# An Antibody Fv at the Surface of an HMA Domain

A single aspartate near the end of a helix is the most distinctive residue of this site. In the starting model, two arginines from the antibody's light chain both form salt bridges with it, while the heavy chain covers a mostly hydrophobic surface beside it. The target is an HMA domain-containing protein from Desulfovibrionaceae. The structures and the changes in binding described here were all computed; none was measured.

Target sequence: MKTIEVGGMHCGNCANSVTKTLSAVPGLSNVSVDLAKGLATFEGDAPEDVIKAAIDAIGFVPGAIK

Starting antibody, heavy and light variable domains: VH: QVQLVQSGAEVKKPGSSVKVSCKASGGTGLGVIISWVRQAPGQGLEWMGWINTEAGMTNYAQKFQGRVIITADESSNTAYMELNSLKSEDTAVYYCAKLLPEFIYIRGTLKIEIDEIWGQGTMVTVSS VL: DIVLTQTPLSLPVSLGDQASISCRSSQSLLDSNGNNRLHWYLQKPGQSPKLLIYKASTRVSGVPDRFSGSGSGTDFTLKISRVEAEDLGVYFCSQDYNRSNITFGAGTKLELK

A model of the two together, with the target as the first chain:
Amino acid sequence: MKTIEVGGMHCGNCANSVTKTLSAVPGLSNVSVDLAKGLATFEGDAPEDVIKAAIDAIGFVPGAIK
Amino acid sequence: QVQLVQSGAEVKKPGSSVKVSCKASGGTGLGVIISWVRQAPGQGLEWMGWINTEAGMTNYAQKFQGRVIITADESSNTAYMELNSLKSEDTAVYYCAKLLPEFIYIRGTLKIEIDEIWGQGTMVTVSS
Amino acid sequence: DIVLTQTPLSLPVSLGDQASISCRSSQSLLDSNGNNRLHWYLQKPGQSPKLLIYKASTRVSGVPDRFSGSGSGTDFTLKISRVEAEDLGVYFCSQDYNRSNITFGAGTKLELK
Repeated sequence: MKTIEVGGMHCGNCANSVTKTLSAVPGLSNVSVDLAKGLATFEGDAPEDVIKAAIDAIGFVPGAIK
Repeated sequence: QVQLVQSGAEVKKPGSSVKVSCKASGGTGLGVIISWVRQAPGQGLEWMGWINTEAGMTNYAQKFQGRVIITADESSNTAYMELNSLKSEDTAVYYCAKLLPEFIYIRGTLKIEIDEIWGQGTMVTVSS
Repeated sequence: DIVLTQTPLSLPVSLGDQASISCRSSQSLLDSNGNNRLHWYLQKPGQSPKLLIYKASTRVSGVPDRFSGSGSGTDFTLKISRVEAEDLGVYFCSQDYNRSNITFGAGTKLELK
């Protein structure tokens, strides 16, 4: 299980947008989003630059992956 | 591959409103982020805001906060920008644009595309 | 608001000249991922703007290699090694540091003297 910081989520439906884009990344599964903490959690593995680019492409700010 | 086609020019009186449409054709349609940018005659570019079409989330430039409403209709692949309480200073060409990179799948392979594209522009003239 | 200051505002050239355009930001555009969130556009007369260079130095596919971008943090430069007629127009820098509150420089008009 890994987490990524996601900045700029200011809306109730932001979780749906982030969940959709991360779920489309090959190798990732079980995506969930904590809006209050600005975090997305996922299972599996993919290149970090791909994960960050997916967040960037939908208007949010990708942060650290742990 | 995506084309953004905007509604035609408009002439408006001060105090009225305008709603400009931006229809995507080809490619993956409207995409996630659509921005609106205007350019007064002989002037530079001024970003008004964008919408995340999936979340319905908007971000507006402070100058336009309270006067601009950006919306999208995914079923018609169309984004809209409505500007209220028009003044002569709002006379400008209004562009819709995709200004952020877009993630797309092609044949099961994830690609990052620089999907920068601008509509043809819509002239809005505000005069009595 | 992040203010972008372009210099010069007008740049008269002869074809074949080298051209250099500066963009200075009121705050650093280097994000925590190591990206300089500054981009360069060209607007030719009667046309919509077109992206030339993104993230300070990366050319968009199809942009000639005579265009180069450099700089980091607050100071950025666009260079054209040998100006051609198709390069004439207005150049804008733009920033999207937090992916919102996007701003543009005032523009630099590249024109024949």

Residues are numbered sequentially along each chain, not by an antibody scheme. The aspartate is target D56, and its partners are light R37 and light R99. HMA domains typically bind metal ions through a pair of cysteines, here C11 and C14. On the heavy chain, V32 and I33 meet target I58, W50 lies against G59, and E54 pairs with K20. Each variant below was built from the parent sequence, meaning the best predicted design up to that point.

## Heavy E54->Y with light K55->G

Heavy E54, in the second heavy-chain loop, hydrogen-bonded to target S17 and formed a salt bridge with K20. Light K55, in the second light-chain loop, only came near D56. The two replacements together made the modelled interaction much weaker, so the parent sequence stood. The variant had no reliable predicted placement, so its new contacts cannot be read. A likely factor is charge: tyrosine cannot supply the negative partner that K20 had in glutamate.

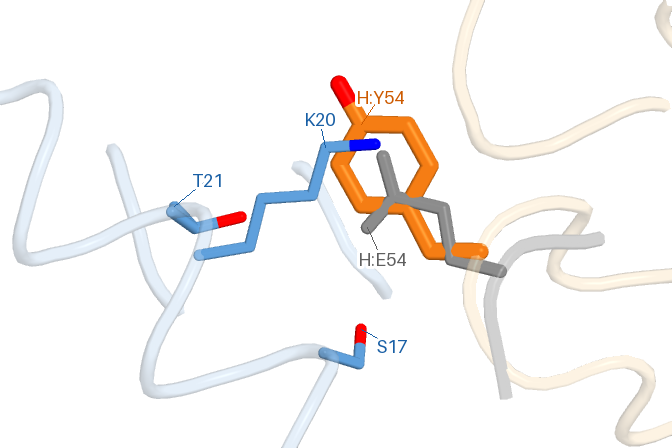
Heavy E54->Y near target S17, K20 and T21, with the old side chain in gray, the new one in orange and the target's residues in blue. These views use one predicted model apiece and draw its polar contacts as dashes; the text counts only contacts that most of the models share.

## Heavy Y105->I with light R99->S

Heavy Y105, in the long third heavy-chain loop, hydrogen-bonded to the backbone of target A24 and lay against P26. Light R99, in the third light-chain loop, held D56 in a salt bridge and also covered G59 and V61. Computed binding went down sharply, and neither replacement was kept. Heavy I105 had no lasting contact and light S99 only grazed G59, while the whole antibody shifted on the target. Serine is short and uncharged, so the loss of the D56 salt bridge probably contributed, but the pair cannot be separated.

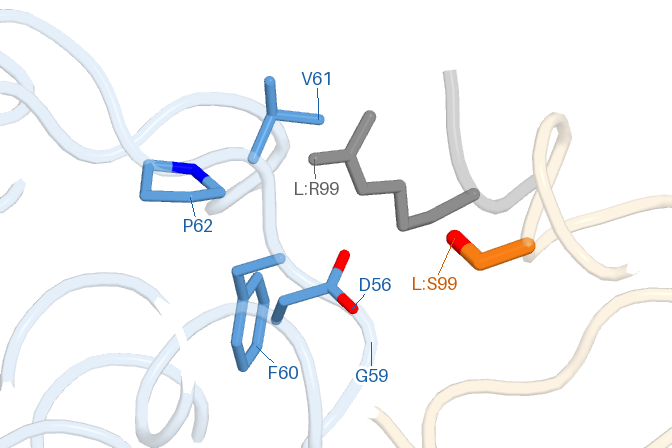
Light R99->S near target D56, G59, F60, V61 and P62.

## Heavy P101->G with heavy D115->N

Both positions lie in the third heavy-chain loop. P101 made only slight contact with target A57, and D115 made none. This variant was predicted to improve binding, clearly though not dramatically, and G101 and N115 were carried into the parent sequence. Neither new residue touched the target. Elsewhere, light R99 gained contact with the side of D56 and lost V61, and heavy M57 moved off C14. These small changes do not explain the gain.

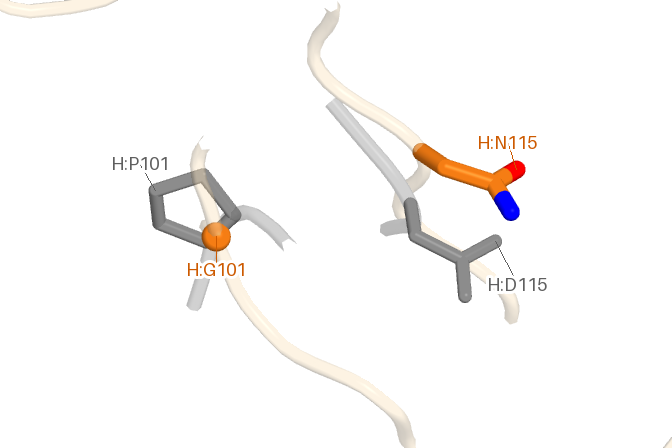
Heavy P101->G and heavy D115->N, with no target residue close enough to be drawn.

## Heavy I33->L with heavy N52->Y

Heavy I33, in the first heavy-chain loop, packed against target I58 and G59. Heavy N52, in the second loop, hydrogen-bonded to S17 and to the backbone of I58. The pair was predicted to be severely harmful and was dropped. No dependable pose emerged, so the cause stays open. Tyrosine is much larger than asparagine and may not fit where N52 sat; leucine is the milder change, but it was not tested alone.

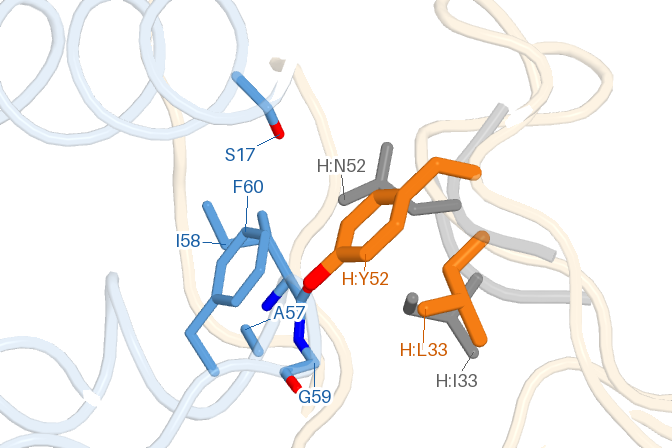
Heavy N52->Y and heavy I33->L near target S17, A57, I58, G59 and F60, with the variant laid onto the earlier design's pose.

## Heavy V32->A with heavy I104->A

Heavy V32, in the first loop, rested against target I58. Heavy I104, in the third, had no lasting contact with the target. With both replaced by alanine, the modelled interaction got weaker, and the parent sequence was unchanged. A32 still reached I58, but heavy E54 lost its hydrogen bond to S17. Alanine offers less hydrophobic surface than valine, which may account for part of the drop.

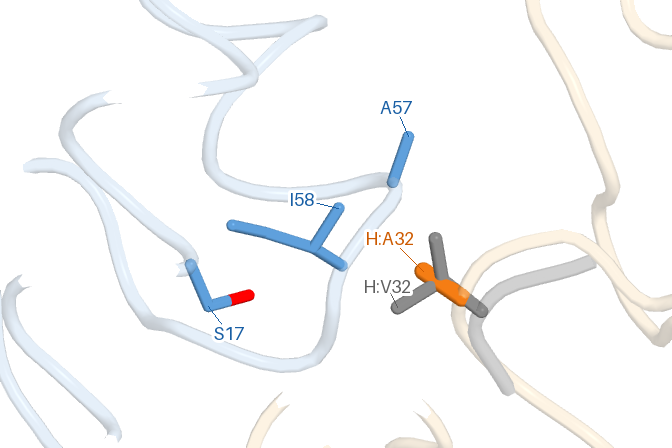
Heavy V32->A near target S17, A57 and I58.

## Heavy E54->D with heavy I104->V

Here E54, bonded to target S17 and K20, was shortened by one carbon while keeping its charge, and I104, which was not touching the target, was trimmed to valine. The combination was predicted to be harmless: computed binding was about level, and the parent sequence was retained. D54 kept the salt bridge with K20 but lost the hydrogen bond to S17. V104 now met V50, and heavy L110 reached P26. The preserved negative charge probably helps explain the tolerance.

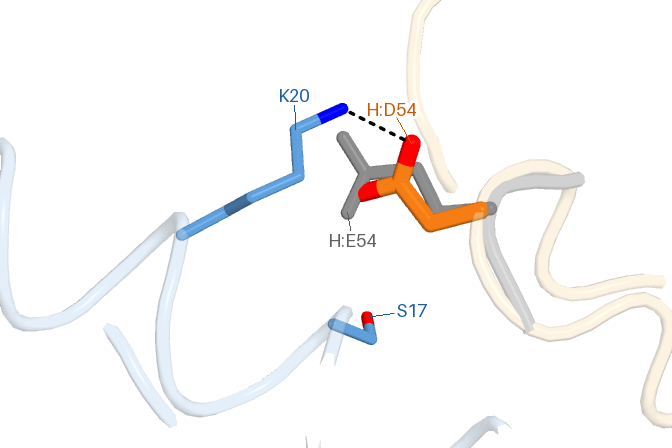
Heavy E54->D near target S17 and K20.

## Heavy V32->Y with light R37->L

V32 again supplied contact with target I58, while light R37, in the first light-chain loop, formed one of the salt bridges with D56. Replacing both was predicted to impair binding badly, and neither change was adopted. The variant could not be placed with confidence. Leucine carries no charge, so it could not replace arginine's salt bridge; whether tyrosine at 32 also did damage is unresolved.

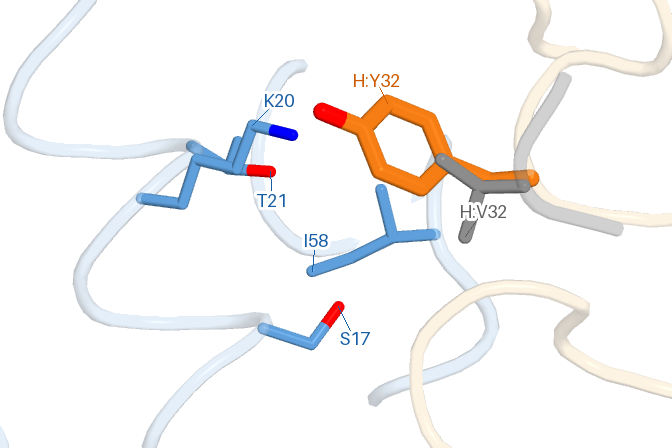
Heavy V32->Y near target S17, K20, T21 and I58.

## Heavy I104->F with light R99->E

Heavy I104 was still free of the target. Light R99 held D56 through a salt bridge and also lay against G59. Computed binding fell steeply, leaving the parent sequence in place. No trustworthy pose was found. Glutamate would set a negative charge near the negative D56, a plausible cause of repulsion, although the larger phenylalanine at 104 came along with it.

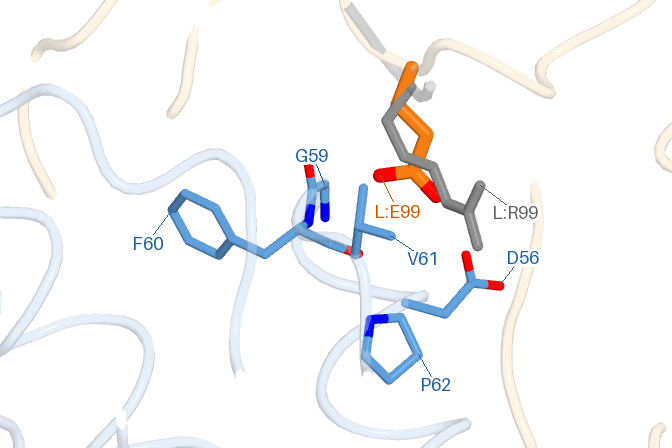
Light R99->E near target D56, G59, F60, V61 and P62, with the variant laid onto the earlier design's pose.

## Heavy N52->T with heavy E54->D

N52 made its two hydrogen bonds, to target S17 and to the backbone of I58; E54 made its bond to S17 and its salt bridge with K20. The double replacement made the modelled interaction far weaker and was set aside. Its pose was too uncertain to interpret. Because E54->D was tolerated alongside I104->V, suspicion falls on N52->T: threonine lacks asparagine's amide group. That remains an inference, since threonine was never tried by itself.

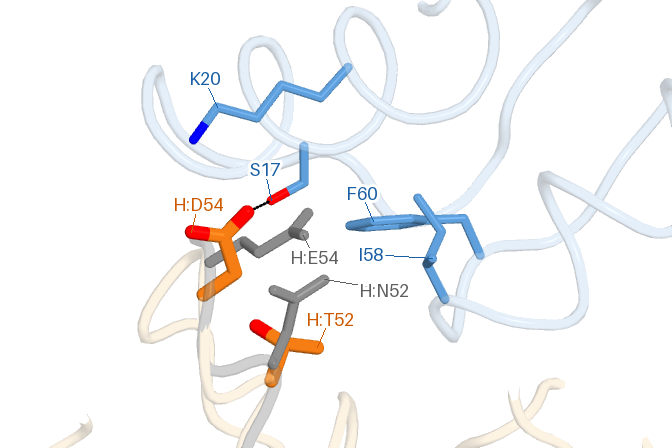
Heavy E54->D and heavy N52->T near target S17, K20, I58 and F60.

## Heavy E102->T with light N33->F

Heavy E102, in the third loop, had no steady contact. Light N33, in the first light-chain loop, hydrogen-bonded to target K52 and to the backbone of P62. The variant was predicted to be strongly harmful, so the parent sequence remained. F33 still lay against P62, but both hydrogen bonds were gone, and T102 only skimmed A57. Phenylalanine's side chain cannot make such hydrogen bonds, which probably contributed.

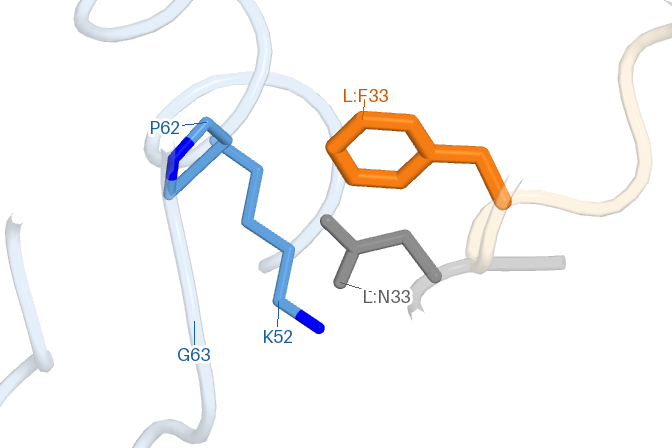
Light N33->F near target K52, P62 and G63.

## Heavy W50->L with heavy L110->K

Heavy W50, in the second loop, covered target G59, and heavy L110, in the third, lay against P47. Computed binding dropped heavily, and neither replacement was kept. L50 lost the target altogether, K110 came only marginally close to D49, and heavy N52 lost its bond to S17. Both changes reduced hydrophobic contact, a likely shared cause.

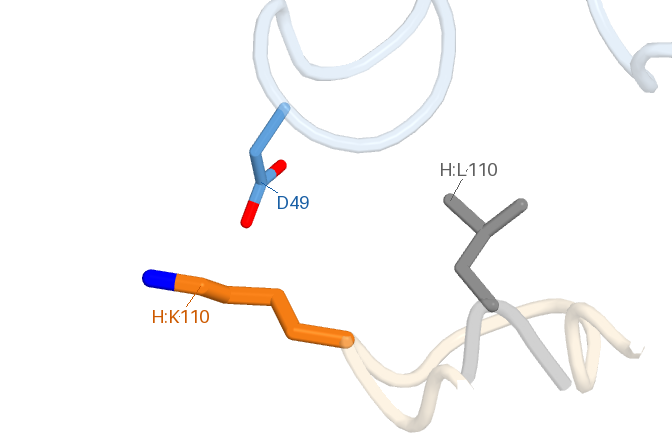
Heavy L110->K near target D49, with the old binder laid onto the new pose.

## Heavy I104->V with light R99->I

I104 was not in contact; light R99 paired with target D56 and lay against G59. The outcome was a large predicted loss of binding, and the parent sequence held. I99 packed against G59, F60 and V61, yet the salt bridge disappeared. Since I104->V had been tolerated beside E54->D, the uncharged isoleucine at 99 is the likelier cause.

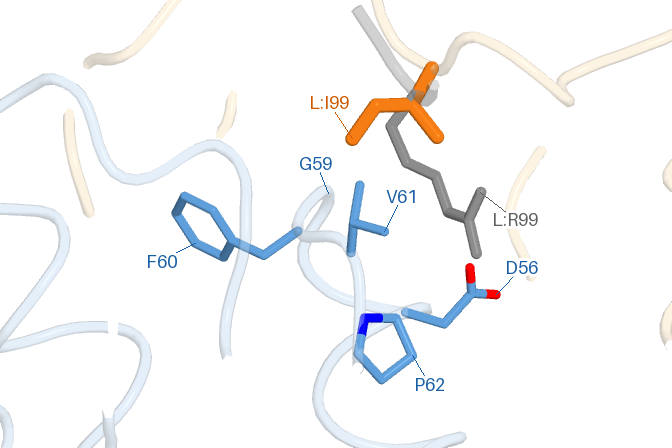
Light R99->I near target D56, G59, F60, V61 and P62.

## Heavy V32->I with heavy I106->F

V32 touched target I58, and I106, in the third loop, touched nothing on the target. Together, their replacements were predicted to impair binding to a plain but not extreme degree, and were not carried forward. I32 still met I58 and F106 stayed clear, so the contacts offer no explanation.

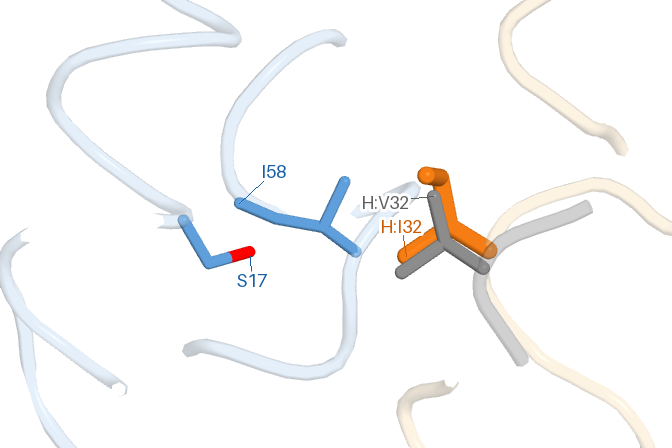
Heavy V32->I near target S17 and I58.

## Heavy A55->S with heavy I104->V

Heavy A55, in the second loop, packed against target N13 and C14, while I104 made no contact. The modelled interaction became much weaker, and the parent sequence stayed. S55 kept N13, gaining a hydrogen bond from its own backbone, but lost C14; L110 gained V50. Serine is more polar than alanine, which may suit C14 less well, though this seems a thin explanation for so large a drop.

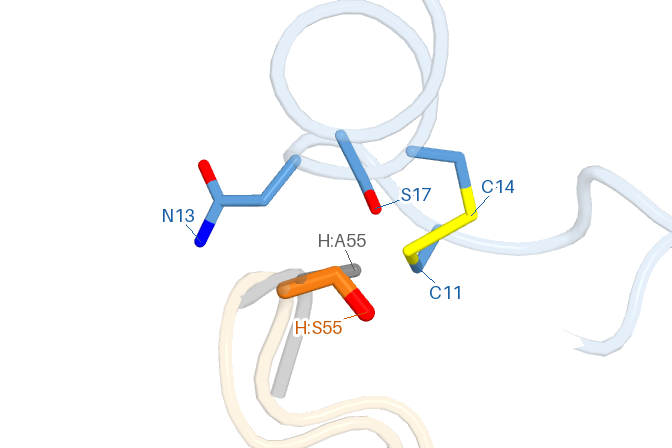
Heavy A55->S near target C11, N13, C14 and S17.

## Heavy G101->F with heavy E102->R

Neither G101, inherited from the earlier replacement, nor its neighbor E102 had a steady contact. This variant made the modelled interaction far stronger, and F101 and R102 joined the parent sequence. F101 packed against target T21, A57 and I58, while R102 touched nothing. Heavy L99 gained A57 and F103 gained A24 and V25, at the cost of a few contacts elsewhere. The large aromatic ring probably added useful hydrophobic contact, though arginine's share is unknown.

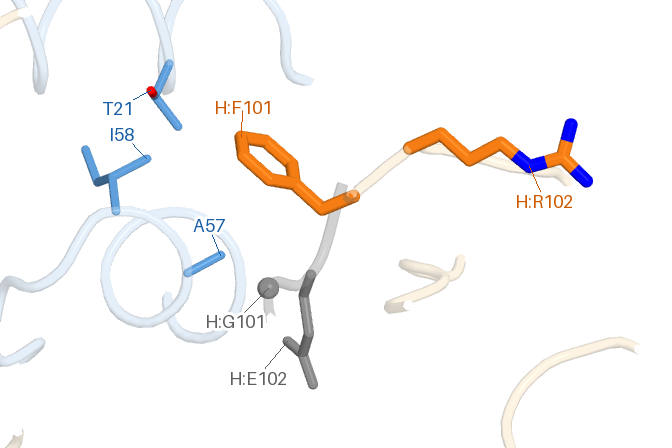
Heavy G101->F and heavy E102->R near target T21, A57 and I58, with the old binder laid onto the new pose.

## Heavy I112->T with light R37->N

Heavy I112, late in the third loop, packed against target A53 and A54; light R37 still held D56. The pair was predicted to be very damaging and was rejected. Neither new residue kept a steady contact, and the antibody shifted, with V32 and I33 leaving I58 and W50 leaving G59. Threonine is less hydrophobic and asparagine uncharged, so either could have contributed.

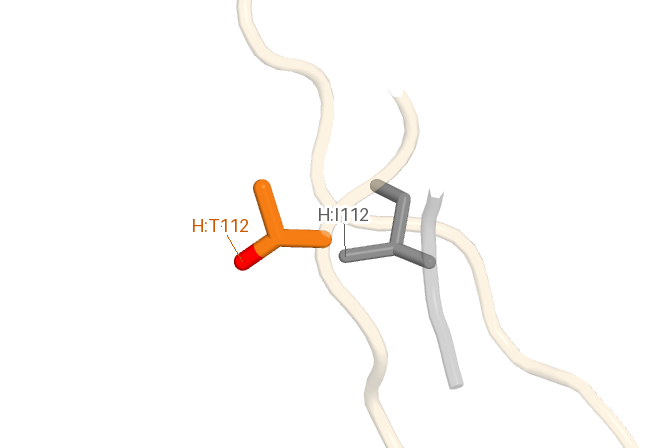
Heavy I112->T, with the old binder laid onto the new pose and no target residue close enough to be drawn.

## The final design

The best predicted design was the parent sequence carrying heavy F101, R102 and N115. Its computed binding was far stronger than that of the starting antibody.

Final antibody, heavy and light variable domains: VH: QVQLVQSGAEVKKPGSSVKVSCKASGGTGLGVIISWVRQAPGQGLEWMGWINTEAGMTNYAQKFQGRVIITADESSNTAYMELNSLKSEDTAVYYCAKLLFRFIYIRGTLKIEINEIWGQGTMVTVSS VL: DIVLTQTPLSLPVSLGDQASISCRSSQSLLDSNGNNRLHWYLQKPGQSPKLLIYKASTRVSGVPDRFSGSGSGTDFTLKISRVEAEDLGVYFCSQDYNRSNITFGAGTKLELK

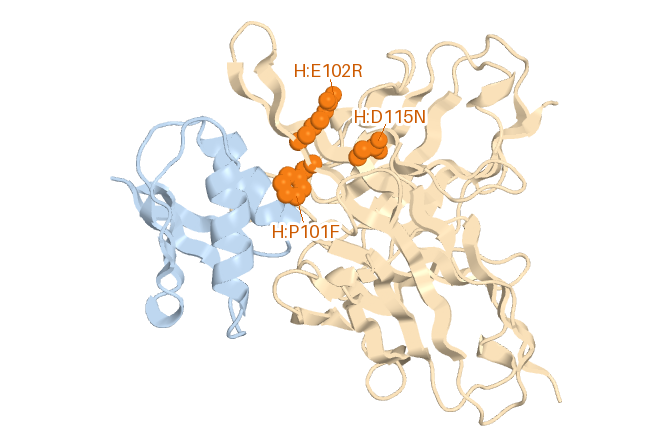
The whole final complex, with the target in pale blue, the binder in pale orange and the side chains that differ from the start as orange spheres.

## What this target wants from a binder

The predictions favor positive charge around target D56. Light R37 and R99 pair with it, joined in the final model by light K55. Every variant that removed one of these charges fared much worse, though always with a second replacement. Glutamate at light 99 is best avoided, and hydrophobic contact from isoleucine there did not make up for the lost charge.

At K20, heavy position 54 favors an acid: aspartate was tolerated in one pairing, whereas tyrosine appeared in a much weaker one. Heavy N52 and light N33 favor side chains that can hydrogen-bond, and the larger or differently shaped substitutes tried there all came with steep predicted losses.

Around A53, A54, A57 and I58, the predictions favor hydrophobic side chains: phenylalanine at heavy 101, isoleucine at 112 and valine at 32, where alanine, isoleucine and tyrosine all appeared in weaker variants. Tryptophan at 50, leucine at 110 and alanine at 55 also look worth keeping, on the evidence of one paired variant each. Heavy Y105 is less certain, since it no longer contacts the target in the final model.